User: A lone cysteine sits among the hydrophobic strand residues of this site on my target, the PRC barrel domain of ribosome maturation factor RimM from Synechococcus sp.

Target: DGEFHVRDLQGLSVRLDTESDPIGVVVDLHHGGNDLLEIELKADGRRCLVPFVDAIVPQVELEEGWLLITPPKGL

Starting nanobody: EVQLVESGGGLVQPGGSLRLSCAASGFEGFYVLGIGWVRRAPGKGEELVAYLLIFDGETWYADSVKGRFTISADISKNTAYLQMNSLRVEDTAVYYCARYGLDLERLELGSYWGQGTLVTVSS

In silico complex, binder last:
């Protein structure tokens, strides 16, 4: 079902495009009805909360050390 | 220009209720993934209180407020709400609304925050 432990996700680089440089790093995962990724942004060090769902995070590459956040089609 | 304006704070007795509002404007070019309410109590760090996922309406709440607080939004009015019931002294804080998402022009994740509204729970 795609469950991840926070320790598997902490430290992963966050990309908005598979070919572009990372824009942040996962620092925490907030469990709840849906999980929320907490991402520390490279540009200013601020935190952004992103829903950890397939529509927003379609790709998680644990061995390579990154995950992809993408706007859903129809944006 | 992006603006988030909170309202609805004030002084309330323990056990009372307040409804916070957060009106938004100027978010053209920013794809909102979620809306949050964050509070900062005197001498303490920030605590995420509630989060609403825009695309499916699912919610997240901190354990400290579950069953007492409800986040909602009226998309047609670009306004989010936090209904706070059964208030306690420890809920005293400045409450900020936040929007999290993607800046489509810059292709960057980001967050925007209002100036905050003070909630004081005291007898």
């Amino acid at each position: 079902d795609g469950e991840f432990h926070v320790r598997d996700l902490q430290g992963l680089s966050v990309r908005l495009d598979t070919e572009s440089d990372p824009i942040g790093v996962v620092v925490d995962l907030h469990h709840g009805g849906n999980d929320l990724l907490e991402i520390e942004l490279k540009a200013d060090g601020r935190r952004c909360l992103v829903p950890f769902v397939d529509a927003i995070v379609p790709q998680v590459e644990l061995e390579e050390g990154w995950l992809l956040i993408t706007p859903p089609k129809g944006l | 220009e992006v603006q988030l304006v909170e309202s609805g704070g004030g002084l309330v007795q323990p056990g009372g209720s307040l409804r916070l509002s957060c009106a938004a404007s100027g978010f053209e070019g920013f794809y909102v993934l979620g809306i949050g309410w964050v509070r900062r109590a005197p001498g303490k760090g920030e605590e995420l209180v509630a989060y609403l996922l825009i695309f499916d309406g699912e919610t997240w709440y901190a354990d400290s407020v579950k069953g007492r607080f409800t986040i909602s939004a009226d998309i047609s009015k670009n306004t989010a709400y936090l209904q706070m019931n059964s208030l306690r002294v420890e809920d005293t804080a400045v409450y900020y609304c936040a929007r999290y998402g993607l800046d489509l022009e810059r292709l960057e994740l980001g967050s925007y925050w209002g100036q905050g509204t003070l909630v004081t729970v005291s007898s």

Where do they meet?

Advisor: Binder Tyr100 and Leu109 lie against that cysteine, target Cys48, while binder Tyr51 and Trp60 meet at target Leu36. Numbering is sequential along each chain, with no antibody scheme. All structures and binding changes here are computational predictions, not experimental observations.

User: Any binding benefit from the binder swaps Phe55Tyr and Leu109Val? Phe55 has no stable contact; Leu109, in CDR3, nestles among target Leu16, Ile23, Ile39, Leu41, Cys48, Val50 and Ile69.

Advisor: None. The pair is a large predicted liability, leaving no reliable bound arrangement. Valine may be too short for that hydrophobic pocket, though this step doesn't separate the swaps.

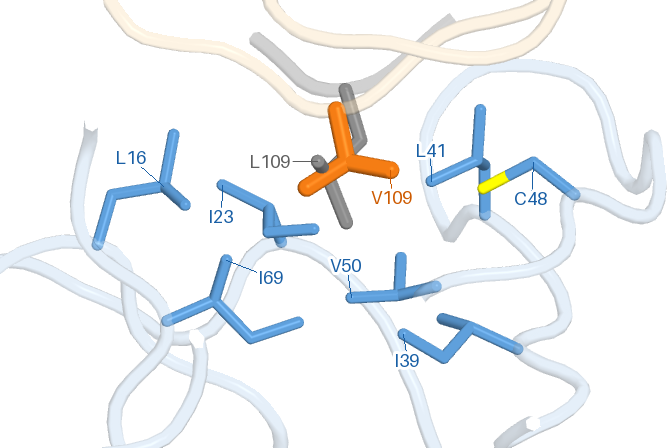
Leu109Val, with the old side chain gray, the new one orange and target residues, including Ile23, Leu41 and Val50, blue. Here and below, any dashes link polar atoms that lie close in one sampled model; the discussion ignores those that don't recur across predictions.

User: Is binding gained or reduced with Phe55Trp and Gly110Trp? Phe55, in CDR2, lacks a steady partner, and Gly110 grazes target Leu41 and Cys48.

Advisor: Neither; predicted binding is about unchanged. Trp55 reaches target Ala55, Ile56, Pro72 and Leu75, while Trp110 stays peripheral. Three binder leucines each lose a contact, perhaps offsetting the new packing.

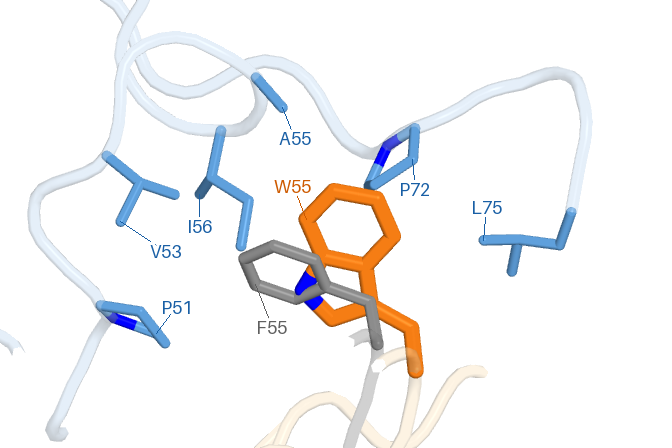
Phe55Trp with target Ala55, Ile56, Pro72 and Leu75.

User: What are Tyr31Trp and Phe55Leu likely to do to binding? Tyr31, in CDR1, rests on target Pro72 and Leu75.

Advisor: Likely diminish it. Trp31 keeps those partners and Leu55 brushes target Ala55, but binder Leu53 and Leu109 lose target Asn34 and Ile39, respectively. The fit may shift unfavorably.

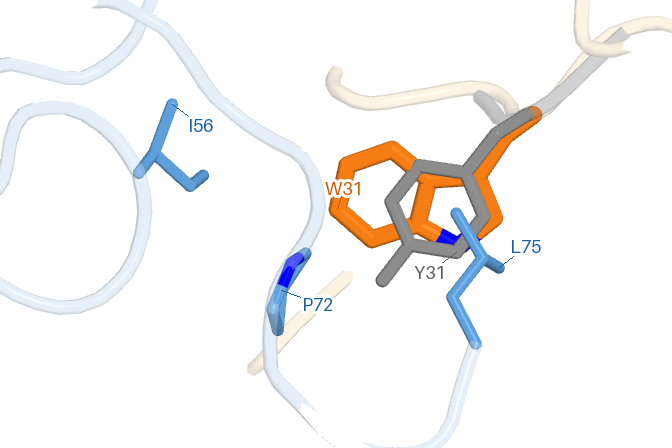
Tyr31Trp with target Ile56, Pro72 and Leu75.

User: I only have budget for variants that improve binding. Does Gly101Met with Leu102Ser qualify? In CDR3, Gly101 skims target Cys48, and Leu102 lies against target Leu16 and Pro71.

Advisor: It doesn't; predicted binding goes down. Met101 finds no lasting partner, and Ser102 keeps only Pro71. Losing leucine's hydrophobic cover is a plausible cause, though either swap could contribute.

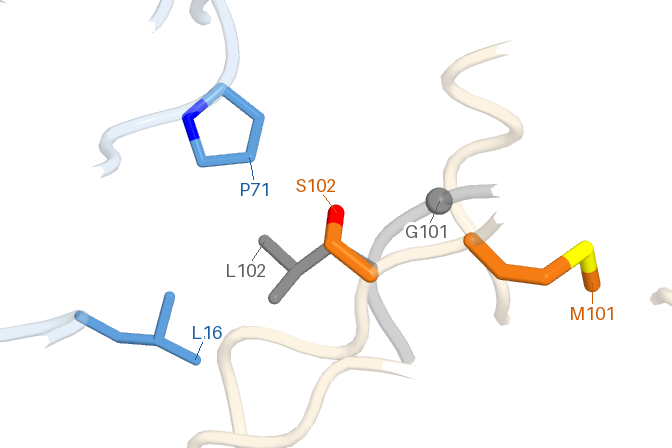
Leu102Ser and Gly101Met with target Leu16 and Pro71.

User: Any benefit from Tyr51Met? This CDR2 tyrosine contacts target Leu36, Leu49 and Pro51, and hydrogen-bonds to Leu49's backbone.

Advisor: None. It's a severe predicted liability, and no convincing complex emerges. Methionine is hydrophobic but lacks the flat ring and the hydroxyl, which probably fix the binder against that strand.

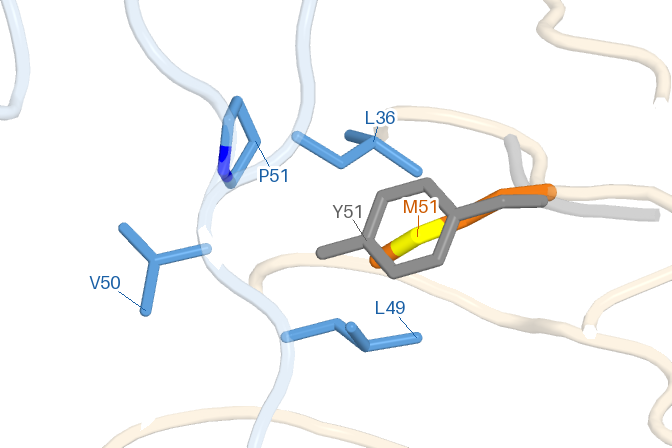
Tyr51Met with target Leu36, Leu49 and Pro51.

User: Is binding gained or reduced with Tyr31Val and Tyr100Val? Tyr31 meets target Pro72 and Leu75; Tyr100, in CDR3, covers target Cys48 and Leu49.

Advisor: Greatly reduced, in the prediction, with the binder's placement uncertain. Small, branched valines probably can't span the same surfaces, but which ring matters more is unresolved.

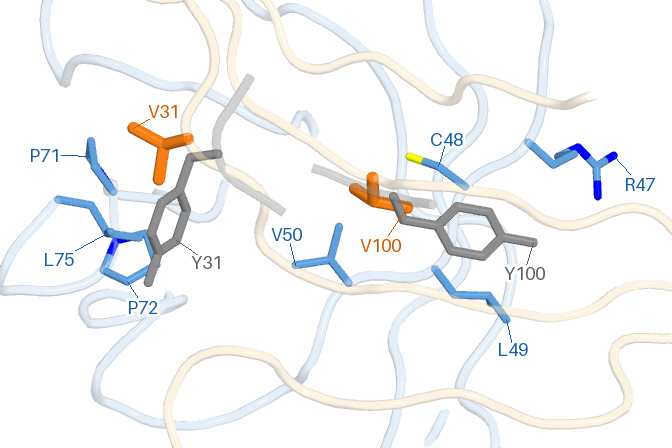
Tyr100Val and Tyr31Val with target Cys48, Leu49, Pro72 and Leu75.

User: What are Glu58Gly and Leu107Arg likely to do? Glu58, in CDR2, just reaches target Asn34; Leu107, in CDR3, grazes target Leu16.

Advisor: Likely enhance binding greatly, so this variant replaces the start as the parent sequence for later steps. Arg107 forms a salt bridge with target Asp17. Gly58 still only brushes Asn34, but binder Thr59 gains a backbone hydrogen bond to it. Charge pairing and glycine's flexibility may both help.

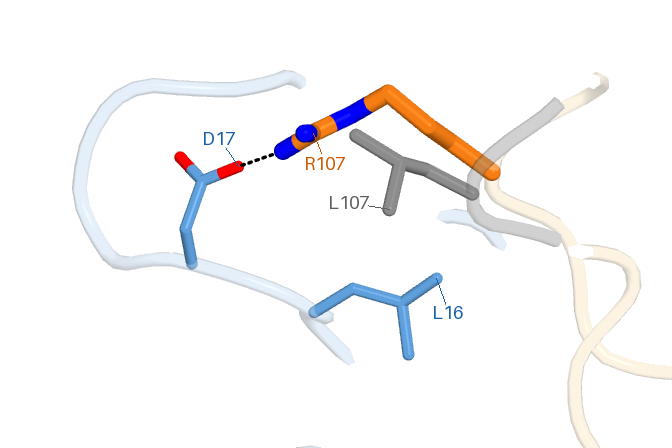
Leu107Arg with target Leu16 and Asp17.

User: Does Thr59Ser qualify for my budget? Thr59 hydrogen-bonds through its backbone to target Asn34, including that residue's backbone.

Advisor: It doesn't; predicted binding is flat. Ser59 loses the backbone-to-backbone bond but stays hydrogen-bonded to Asn34, suggesting threonine's methyl group matters little.

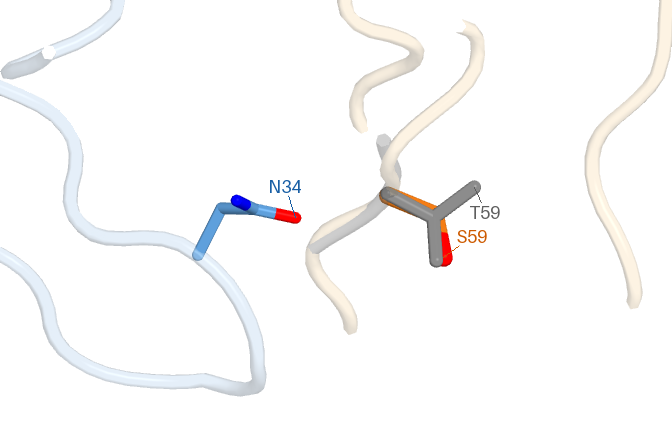
Thr59Ser with target Asn34.

User: Any benefit from Tyr31His and Tyr100Lys? The first ring still sits on target Pro72 and Leu75, the second on target Cys48 and Leu49.

Advisor: None. Expected binding falls sharply, with no dependable docking. These largely nonpolar patches probably suit tyrosines better than a smaller polar ring and a charged chain.

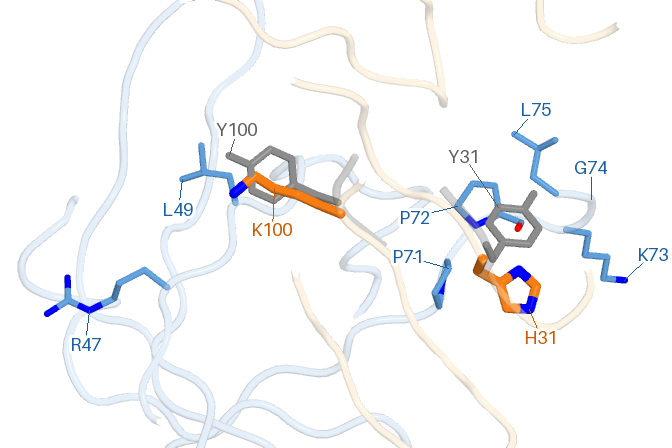
Tyr31His and Tyr100Lys with target Arg47, Leu49, Pro72 and Leu75.

User: Is binding gained or reduced with Leu109Trp? In this parent sequence, Leu109 touches target Ile23, Ile39, Leu41 and Val50.

Advisor: Predicted binding is heavily reduced, and the complex doesn't settle. Tryptophan is hydrophobic too, so its bulk is the likelier problem.

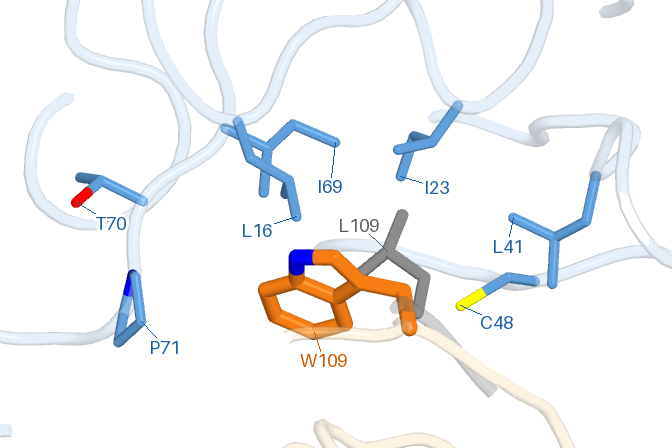
Leu109Trp with target Ile23, Leu41 and Ile69.

User: What are Leu33Asp and Tyr100Gly likely to do? Leu33, in CDR1, contacts target Val50 and Ile56; Tyr100 covers target Cys48 and Leu49.

Advisor: Likely diminish binding severely. No trustworthy arrangement remains. Burying a charge against nonpolar residues is costly, and glycine removes the ring's packing, so either could be responsible.

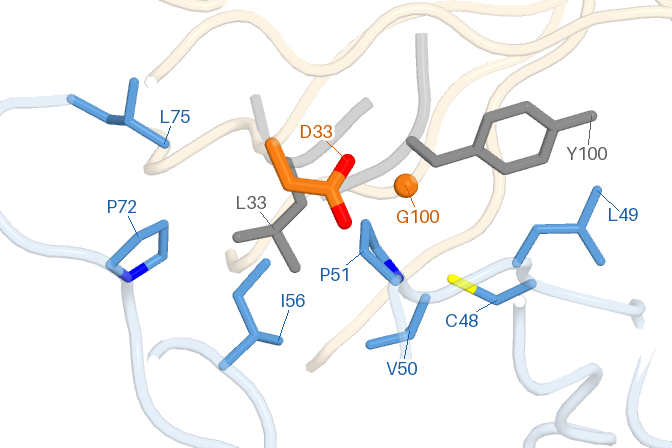
Leu33Asp and Tyr100Gly with target Cys48, Leu49, Val50 and Ile56.

User: Is Tyr100Trp with Asp103Ser worth my budget? Tyr100 has those same partners, while Asp103 has no steady one.

Advisor: No; computed binding is level. Trp100 still covers target Cys48 and Leu49, and Ser103 stays unengaged. Another large aromatic apparently does the tyrosine's job.

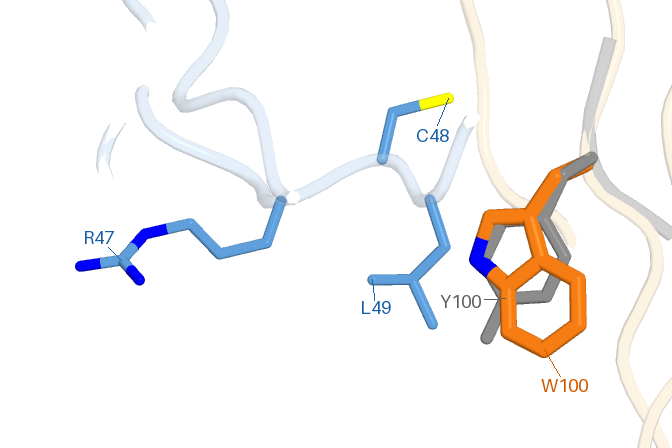
Tyr100Trp with target Arg47, Cys48 and Leu49.

User: Any benefit from Leu109Gln, where leucine meets target Ile23, Ile39, Leu41 and Val50?

Advisor: None. It's a major predicted liability, without a credible bound structure. Glutamine is near leucine's size, but its amide probably lacks hydrogen-bond partners in this oily pocket.

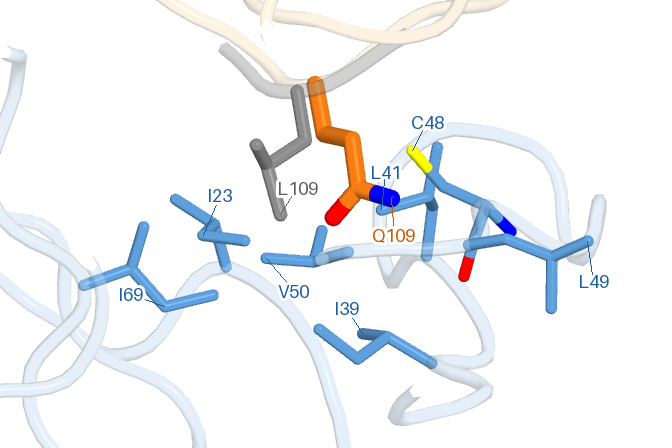
Leu109Gln, overlaid on the earlier design's pose, with target Ile23, Ile39, Leu41 and Val50.

User: Is binding gained or reduced with Leu53Phe and Arg107Met? Leu53, in CDR2, touches target Asn34 and Pro51; Arg107 pairs with target Asp17.

Advisor: Neither; it's predicted to stay about the same. Phe53 adds target Leu36 and Val53, while Met107 trades the salt bridge for contact with target Leu16. New packing may compensate, or the bridge may contribute little.

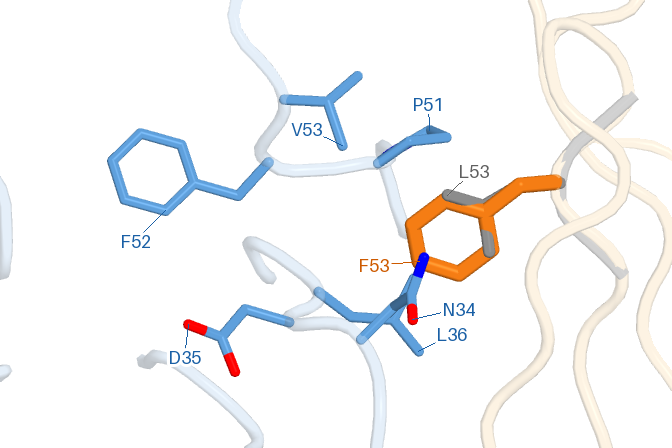
Leu53Phe with target Asn34, Leu36, Pro51 and Val53.

User: What's Leu109Tyr likely to do in leucine's pocket of target Ile23, Ile39, Leu41 and Val50?

Advisor: Likely diminish binding drastically, leaving the binder without a clear position. Smaller, polar and aromatic replacements have all fared badly, suggesting the pocket selects for both shape and hydrophobicity.

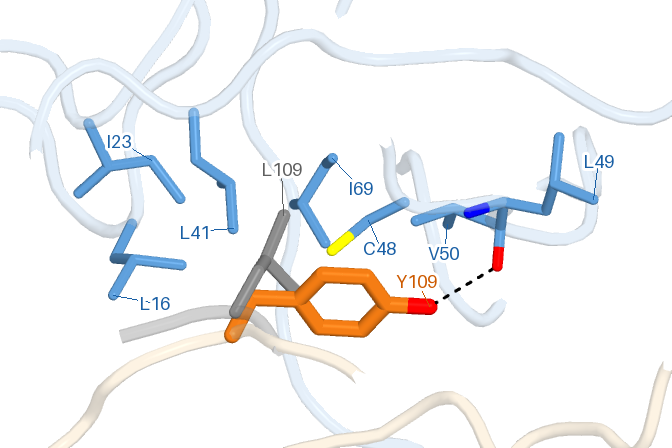
Leu109Tyr with target Ile23, Leu41, Val50 and Ile69.

User: Does Gly101Val qualify for my budget? Gly101 has no consistent target contact in this parent sequence.

Advisor: It qualifies; predicted binding goes up, and Val101 joins the parent sequence. It has no steady partner either, so contacts don't explain the gain. Valine might stiffen CDR3 in a useful shape.

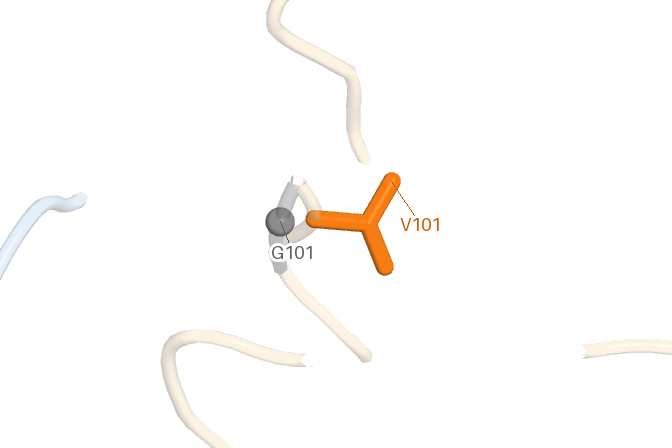
Gly101Val, with no target residue near enough to draw.

User: Any benefit from Leu104Arg and Gly110Thr? In CDR3, Leu104 skims target Pro71, and Gly110 skims target Leu41 and Cys48.

Advisor: No benefit, no harm, as modelled. Arg104 grazes target Leu75, and Thr110 lightly meets target Leu41, Arg46 and Cys48. Both positions seem peripheral enough to tolerate change.

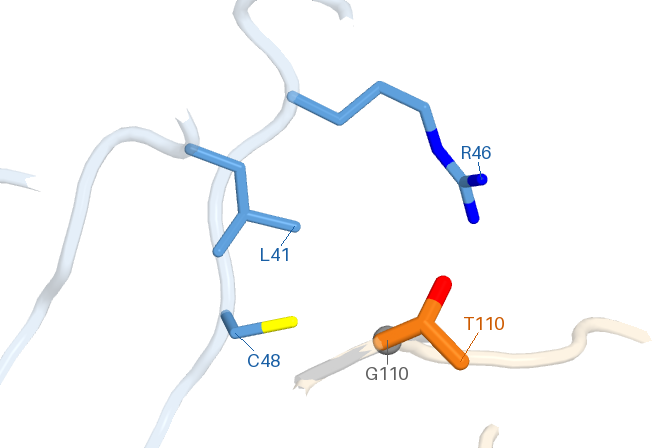
Gly110Thr with target Leu41, Arg46 and Cys48.

User: Is binding gained or reduced with Phe55Val and Ser111Tyr? Phe55 now rests on target Ala55 and Pro72. Ser111, in CDR3, hydrogen-bonds to target Arg47's backbone and, through its own backbone, to target Arg46.

Advisor: Gained, by prediction, and both swaps enter the parent sequence. Val55 contacts target Ile56. Tyr111 keeps the backbone bond to Arg46, adds another hydrogen bond to it, and lies along target Arg46, Arg47 and Cys48. That broader coverage may help, though neither swap is tested alone.

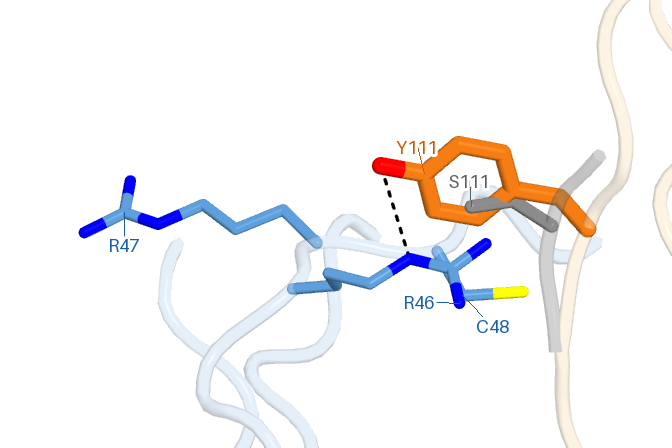
Ser111Tyr with target Arg46, Arg47 and Cys48.

User: What's Tyr111Asp likely to do, given those tyrosine contacts?

Advisor: Likely nothing much to binding, so Tyr111 stays. Asp111 forms a salt bridge with target Arg46, which may make up for the lost packing.

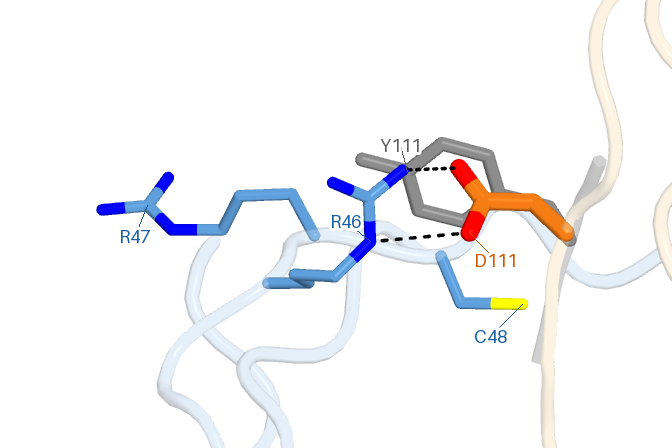
Tyr111Asp with target Arg46, Arg47 and Cys48.

User: Which variant ranks highest overall?

Advisor: The one carrying Phe55Val, Glu58Gly, Gly101Val, Leu107Arg and Ser111Tyr. Its predicted binding is far better than the start's, and its interface is modelled with confidence.

Sequence: EVQLVESGGGLVQPGGSLRLSCAASGFEGFYVLGIGWVRRAPGKGEELVAYLLIVDGGTWYADSVKGRFTISADISKNTAYLQMNSLRVEDTAVYYCARYVLDLERRELGYYWGQGTLVTVSS

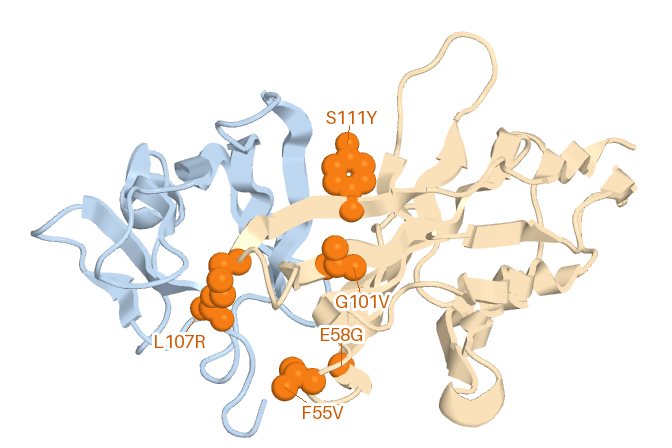
The whole final complex, with the target pale blue, the binder pale orange and side chains that differ from the start as orange spheres.

User: So what does this target want from a binder?

Advisor: The predictions favor a closely fitted hydrophobic core. Single swaps make the clearest case for binder Leu109, in the pocket around target Ile23, Leu41 and Val50, and binder Tyr51, bonded to target Leu49's backbone. Paired swaps suggest keeping tyrosine at binder position 31, leucines at 33 and 102, and a large aromatic at 100. Binder Trp60 packs against target His30 and Leu36, though no step varies it.

Around that core, they favor binder Val101, Gly58 together with Arg107 near target Asp17, and Val55 together with tyrosine or aspartate at 111 facing target Arg46. They argue against resizing Leu109 or making it polar, stripping the core's aromatic rings, putting charge on nonpolar patches, and counting on extra bulk at the rim to help.